# Designing a nanobody against a LysM domain

The target is a LysM domain-containing protein from Bacillaceae.

Target sequence: MVVIVVEQSKHVLRAYKIKRGDTVCSIAREFNISIISILKVNQHKNPKQLTIGDTLAVPMEELA

Starting nanobody, numbered sequentially along its chain: EVQLVESGGGLVQPGGSLTLSCAASGFTVREKAMAWYRQAPGKKRELVAGIDFDGRLTYMDSVKGRFTISRDNAKNSVYLQMNSLRAEDTAVYYCAAFEFPGGGINDYWGQGTLVTVSS

Modelled complex:
């Protein structure tokens, strides 16, 4: 029997709360993901400003 | 002075191919995250493909397998190879560079190059 696995979205977007000292680079490094992938999932935000306390979406589909 | 100059746009039939080029000056393309965006009339600008300074690649789902971004550090250029073009790929394509000074993002954009896919 072929089990059709309905893949839930592999694109688990983690809500990351921006803290003091964070940059897009440091967040990308922390989660070992592409900077561009963060920009892709946050296209609706102003990338020129990271406000402490705001939420940044972090794509988690590539976690081991 | 940072400049990005796109070229290679034009009119192409569905199923055809184009190569877009982005010549950078005022910085080394290896130093920044580089991307191609596009904007069709009446639509929001959207990320098409990107390459990080460490070489990681990102593509929008609809172009994956058809488009390839590449970087040539010796020529200080970024390319977008577009294959199997479709009418929905019609847009102005922009080369973008991103740098991340402490706490922020600076972005730089070219003037755009028009790609028209017409049946």
């Amino acid at each position: 029997m072929v089990v059709i696995v309905v893949e839930q979205s592999k694109h688990v977007l983690r809500a990351y709360k921006i803290k003091r000292g964070d940059t897009v680079c440091s967040i990308a490094r922390e989660f070992n993901i592409s900077i561009i992938s963060i920009l892709k999932v946050n296209q609706h935000k102003n990338p020129k400003q990271l406000t402490i306390g705001d939420t940044l979406a972090v794509p988690m589909e590539e976690l081991a | 002075e940072v400049q990005l100059v796109e070229s290679g746009g034009g009119l192409v039939q569905p199923g055809g191919s184009l190569t877009l080029s982005c010549a950078a000056s005022g910085f080394t393309v290896r130093e920044k995250a580089m991307a191609w965006y596009r904007q069709a009339p009446g639509k929001k600008r959207e990320l098409v493909a990107g390459i990080d300074f460490d070489g990681r690649l990102t593509y929008m789902d609809s172009v994956k397998g058809r488009f390839t971004i590449s970087r040539d550090n010796a020529k200080n250029s970024v390319y977008l190879q577009m294959n199997s073009l479709r009418a929905e790929d019609t847009a102005v394509y922009y080369c973008a560079a991103f740098e991340f000074p402490g706490g922020g993002i600076n972005d730089y954009w070219g003037q755009g190059t028009l790609v028209t896919v017409s049946s």

Every structure and binding outcome here comes from prediction, and none from measurement.

## Variant 1

Problem: What does N106D, in the binder's CDR3 loop, do to binding?

Solution: Computed binding is essentially unchanged. Neither Asn106 nor its replacement holds a steady contact with the target, so the added charge apparently has no partner. The starting design remains the incumbent, the best so far.

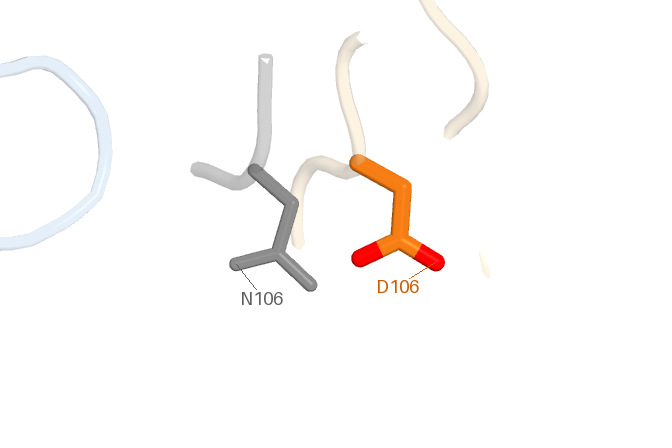
N106D, with the old side chain gray and the new one orange; target residues, blue in close-ups, are too distant to appear here. These views use one predicted model apiece and draw its polar contacts as dashes; the description keeps to bonds found in a majority of the models.

## Variant 2

Problem: How does the binder fare with G50F and R56G in CDR2, plus G102Q in CDR3?

Solution: It ranks lower, and the incumbent stays. Binder Arg56 hydrogen-bonds to target Asn32 and the backbone of Asn32 and Ile33, whereas Gly50 only grazes target Ile36 and Gly102 has no lasting contact. The variant cannot be placed reliably. Losing arginine's hydrogen bonds is one plausible cause, and crowding by phenylalanine is another.

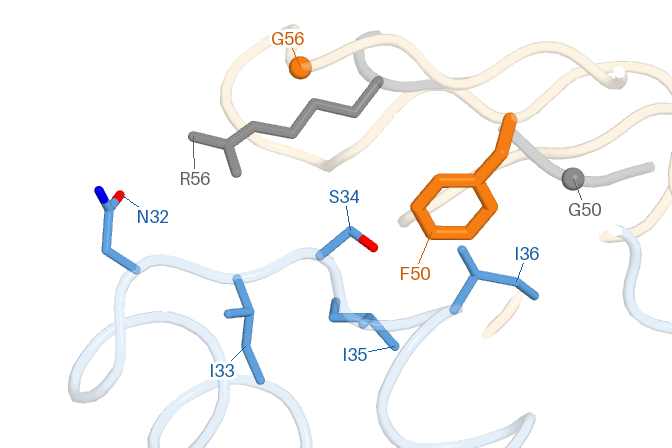
R56G and G50F beside target residues Asn32 through Ile36.

## Variant 3

Problem: What follows from combining I51L and D52L in CDR2 with F100N in CDR3?

Solution: The combination is predicted to diminish binding and is dropped. In the incumbent, Asp52 hydrogen-bonds to target Ser34 and the Ile35 backbone, while Phe100 rests against target Val24, Cys25 and Ile35. No dependable pose emerges, but both replacements look mismatched: a hydrocarbon at a polar site and an amide at a hydrophobic one.

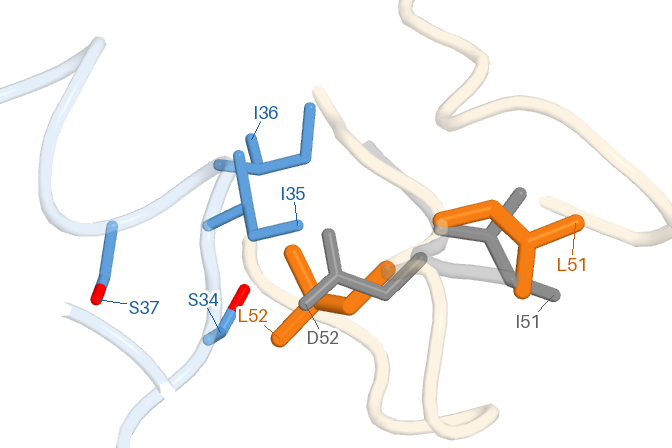
D52L and I51L overlaid on the earlier pose, near target Ser34 through Ser37.

## Variant 4

Problem: How does F98R, alone in CDR3, compare with the incumbent?

Solution: By the model, it is less likely to bind, so Phe98 stays. This binder ring packs against target Leu39. The variant's placement is uncertain, but burying a charge beside leucine would probably be costly.

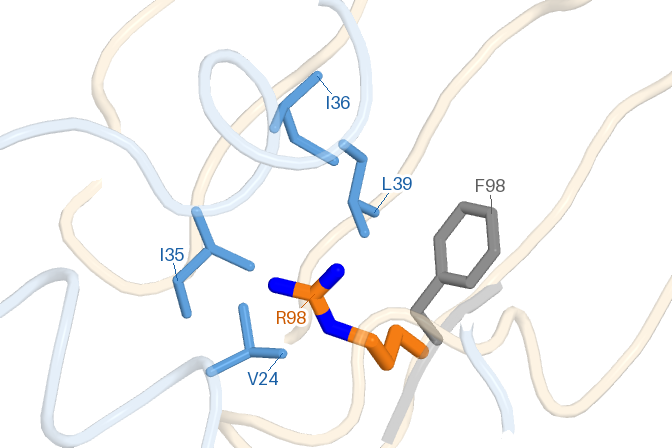
F98R overlaid on the earlier pose, with target Val24, Ile35, Ile36 and Leu39.

## Variant 5

Problem: What happens with D52T and T58L in CDR2, together with G102Y in CDR3?

Solution: Computed binding goes down, and none is kept. Binder Asp52 and Thr58 both hydrogen-bond to target Ser34, and Thr58 also lies against target Ile36 and Ser37. Altering both may disturb this patch, although without a reliable structure the blame cannot be divided.

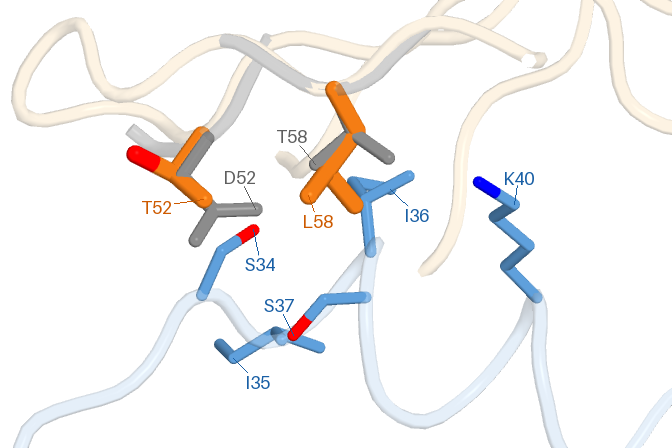
T58L and D52T overlaid on the earlier pose, near target Ser34, Ile36 and Ser37.

## Variant 6

Problem: Where does a variant with D52I and Y59M in CDR2 and F98W in CDR3 rank?

Solution: It ranks lower and is set aside. Isoleucine cannot reproduce the side-chain hydrogen bonds of binder Asp52, and tryptophan may be too large beside target Leu39. Binder Tyr59 bonds to target Lys40 through its backbone, which methionine could also do. No trustworthy pose is available to check these ideas.

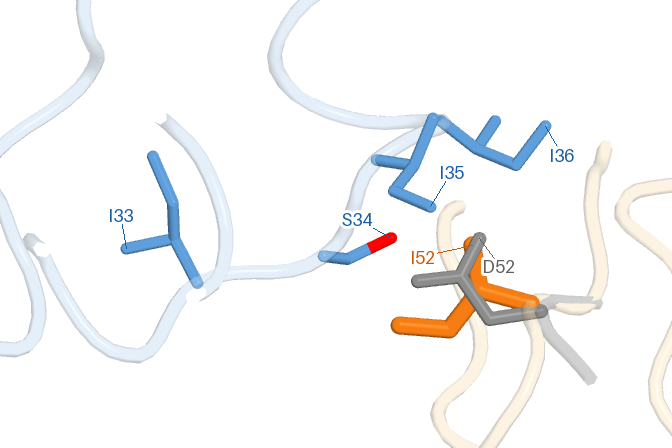
D52I overlaid on the earlier pose, with target Ile33 through Ile36.

## Variant 7

Problem: A33S, R56H and F100H alter one residue in each CDR. What is their effect?

Solution: The variant is predicted to bind more weakly, leaving the incumbent in place. Binder Ala33, against target Ile36, and binder Phe100 both make hydrophobic contacts that more polar residues may serve poorly. Histidine also lacks arginine's reach toward target Asn32. The new contacts cannot be modelled with confidence.

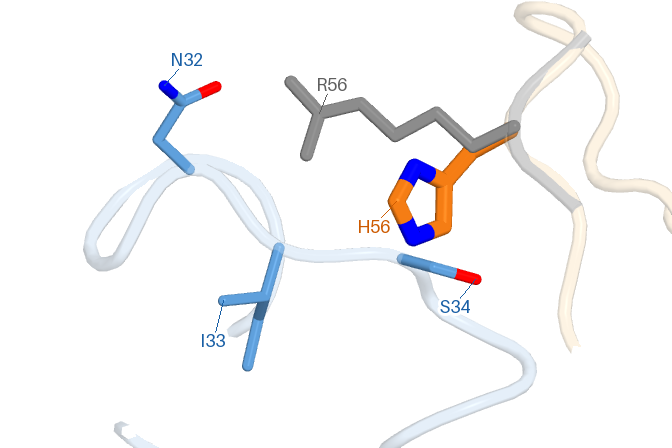
R56H overlaid on the earlier pose, beside target Asn32, Ile33 and Ser34.

## Variant 8

Problem: How does binding respond to G50A in CDR2 with G104R and I105L in CDR3?

Solution: Computed binding goes down, so all three are discarded. Binder Ile105 packs against target Val24 and Pro47, while the two glycines make little or no contact. The variant has no settled pose, and the contacts offer no clear explanation. Replacing glycines might restrict the backbone.

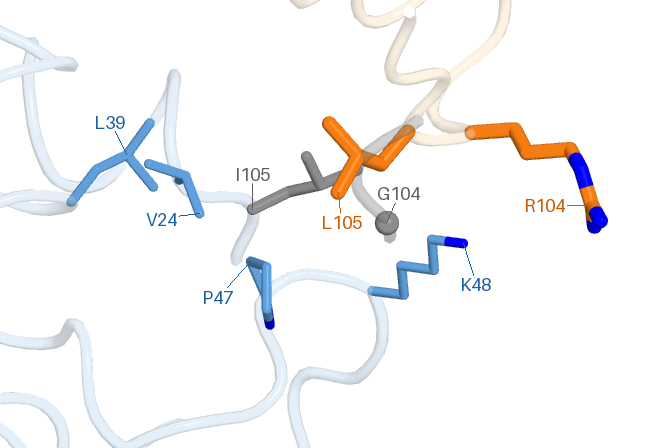
I105L and G104R overlaid on the earlier pose, with target Val24, Pro47 and Lys48.

## Variant 9

Problem: What does the CDR2 replacement D52L do by itself?

Solution: It is predicted to diminish binding, and Asp52 is retained. Leucine's side chain cannot hydrogen-bond to target Ser34 or the Ile35 backbone, and no convincing complex results. The variants carrying threonine or isoleucine here also rank lower, which fits a preference for the carboxylate.

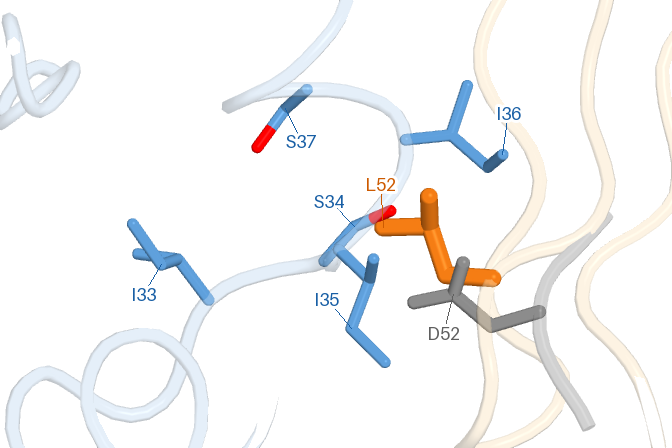
D52L overlaid on the earlier pose, near target Ile33 through Ser37.

## Variant 10

Problem: What is the effect of I51F in CDR2?

Solution: The model finds this variant less likely to bind, and it is dropped. Binder Ile51 only brushes target Ile36, so lost contact explains little. The new pose is uncertain, but the larger ring may distort the loop that carries binder Asp52.

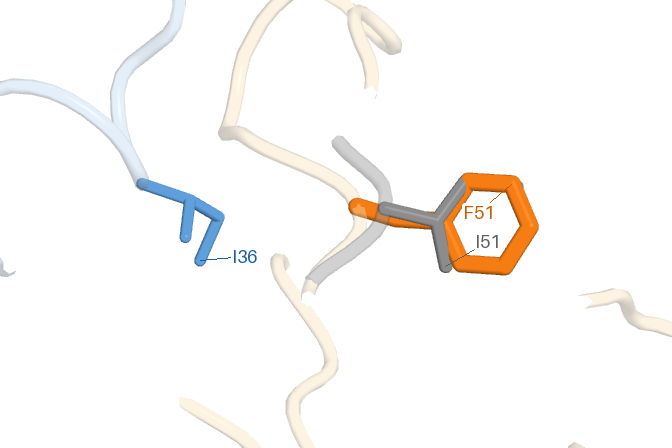
I51F overlaid on the earlier pose, with target Ile36.

## Variant 11

Problem: What comes of F53W and T58V in CDR2, combined with G103I in CDR3?

Solution: The variant is predicted to bind far more tightly and becomes the incumbent. Binder Trp53 keeps phenylalanine's contact with target Ile35 and adds Cys25. Val58 gives up threonine's hydrogen bond to target Ser34 but still packs against Ile36 and Ser37. Ile103 lies against target Ile18 and Leu50, where glycine only skims Thr23 and Leu50.

Elsewhere, binder Phe100 reaches target Leu39, and binder Lys64 bonds to the backbone of target Ala64. Some contacts lapse, including the bond from binder Asp52 to target Ser34. Broader hydrophobic packing probably outweighs these losses, though no single replacement can take the credit.

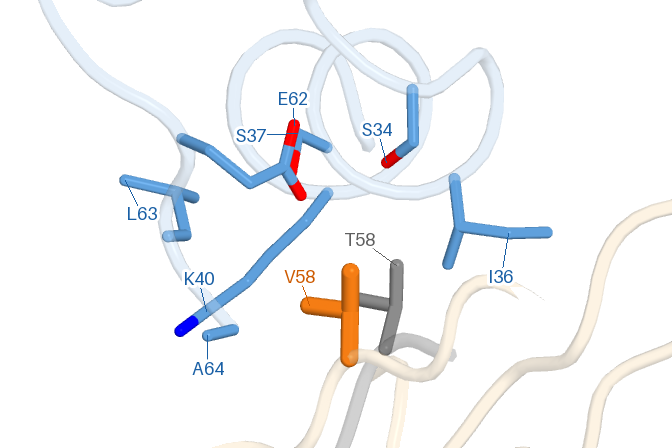
T58V among target Ser34, Ile36, Ser37 and Lys40.

## Variant 12

Problem: How does the new incumbent respond to A33Y in CDR1?

Solution: Computed binding goes down sharply, so alanine stays. Binder Ala33 sits just within reach of target Ile35 and Ile36. With tyrosine the binder cannot be placed confidently, suggesting that there is no room for a ring.

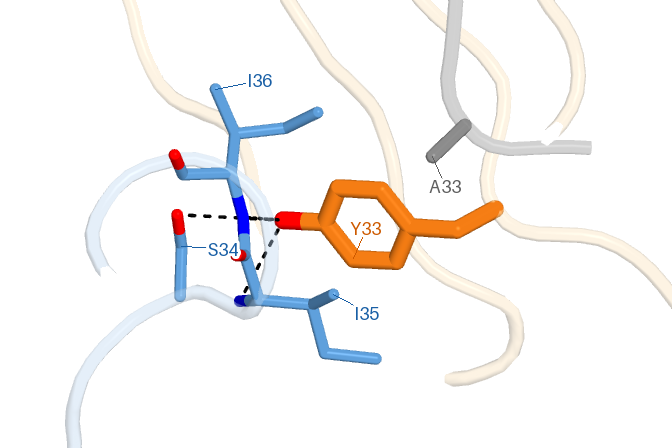
A33Y beside target Ser34, Ile35 and Ile36.

## Variant 13

Problem: What results from G50D and V58L in CDR2, plus I105Y in CDR3?

Solution: This variant ranks far lower and is not kept. The binder adopts a different pose, with Asp50 bonding to the backbone of target Ile35. Position 58 moves from target Ile36 and Ser37 to Ala28 and Arg29, and position 105 from target Val24 and Pro47 to Lys40 and Gln43. The added bulk and charge may not fit the original arrangement.

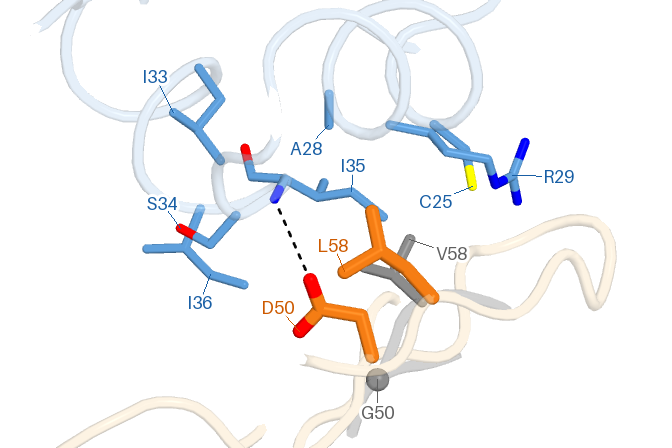
V58L and G50D, with the old binder overlaid on the new pose, near target Ala28, Arg29 and Ile35.

## Variant 14

Problem: What does I103S in CDR3 do?

Solution: It is predicted to boost binding and is carried forward. Binder Ile103's packing against target Ile18 and Leu50 gives way to a hydrogen bond between the backbones of Ser103 and Leu50. Binder Ile105 gains a similar bond with target Lys48, and binder Asp52 regains its bond to target Ser34. Serine may let the loop settle into a shape that pairs the backbones.

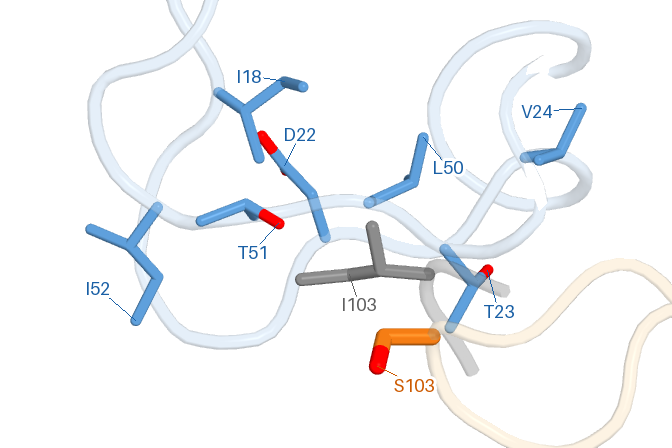
I103S with target Ile18, Thr23 and Leu50.

## Variant 15

Problem: How does Y59D in CDR2 affect the incumbent?

Solution: The variant is predicted to bind more weakly, so Tyr59 remains. The backbone bond to target Lys40 survives, and binder Arg56 even gains one to the backbone of target Ile33. The contacts do not account for this result.

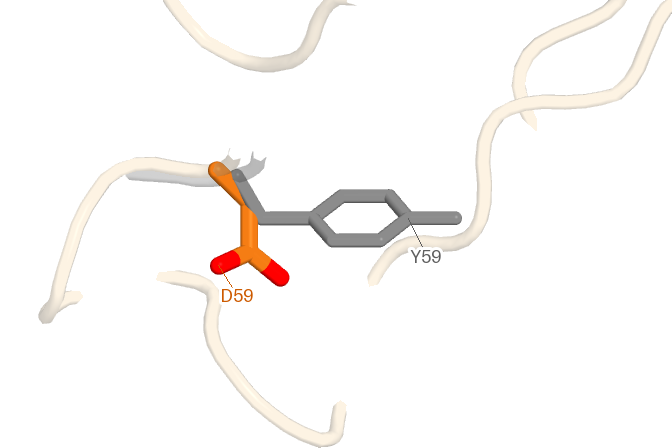
Y59D, with no target residue near enough to draw.

## Variant 16

Problem: What happens with T28S in CDR1, V58T in CDR2 and S103G in CDR3?

Solution: By the model, this variant is far less likely to bind, and the incumbent stands. Binder position 28 has no steady contact either way. Thr58 keeps valine's packing and adds target Lys40, but Gly103 loses the backbone bond to target Leu50.

Binder Phe100 also loses target Val24 and Leu39, binder Asp52 loses its bond to target Ser34, and binder Lys64 approaches the like charge of target Lys40. A more flexible loop or a more polar position 58 could be responsible, but the two are not separated.

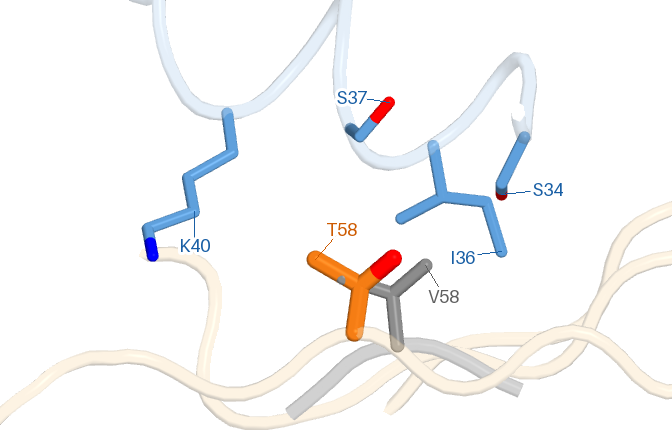
V58T beside target Ser34, Ile36, Ser37 and Lys40.

## The final design

The best design is variant 14, which carries F53W, T58V and G103S relative to the start. It ranks far higher than the starting design, and its interface is predicted with moderate confidence.

Final sequence: EVQLVESGGGLVQPGGSLTLSCAASGFTVREKAMAWYRQAPGKKRELVAGIDWDGRLVYMDSVKGRFTISRDNAKNSVYLQMNSLRAEDTAVYYCAAFEFPGSGINDYWGQGTLVTVSS

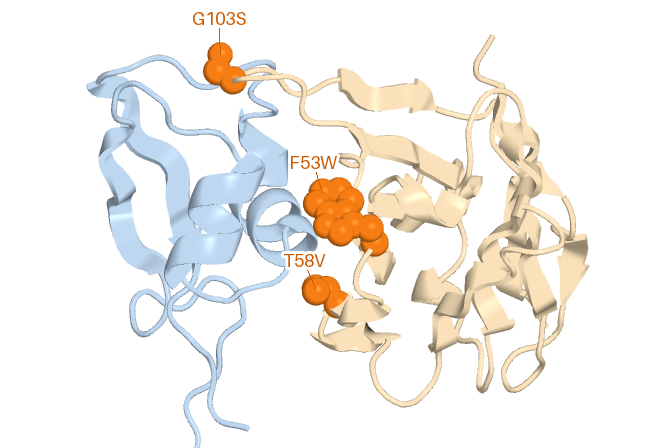
The final complex, with the target pale blue, the binder pale orange and side chains that differ from the start as orange spheres.

## What this target wants

The predictions favor a hydrophobic center. Binder aromatics Trp53, Phe98 and Phe100 together cover target Val24, Cys25, Ile35 and Leu39. Aliphatic residues flank them, with binder Leu47 and Val58 on target Ile36, and binder Ile105 on target Val24 and Pro47.

Around that center, they favor specific polar partners: binder Asp52 for target Ser34, Arg56 for target Asn32, and Asp107 for a salt bridge with target Lys48. At binder position 103, serine, with its backbone paired to target Leu50, is preferred over isoleucine.

Single replacements in the binder argue against aromatic rings at 33 and 51, leucine at 52, aspartate at 59 and arginine at 98. Enlarging binder Gly50 or making Phe100 polar also looks unfavorable, although that evidence comes only from combined replacements.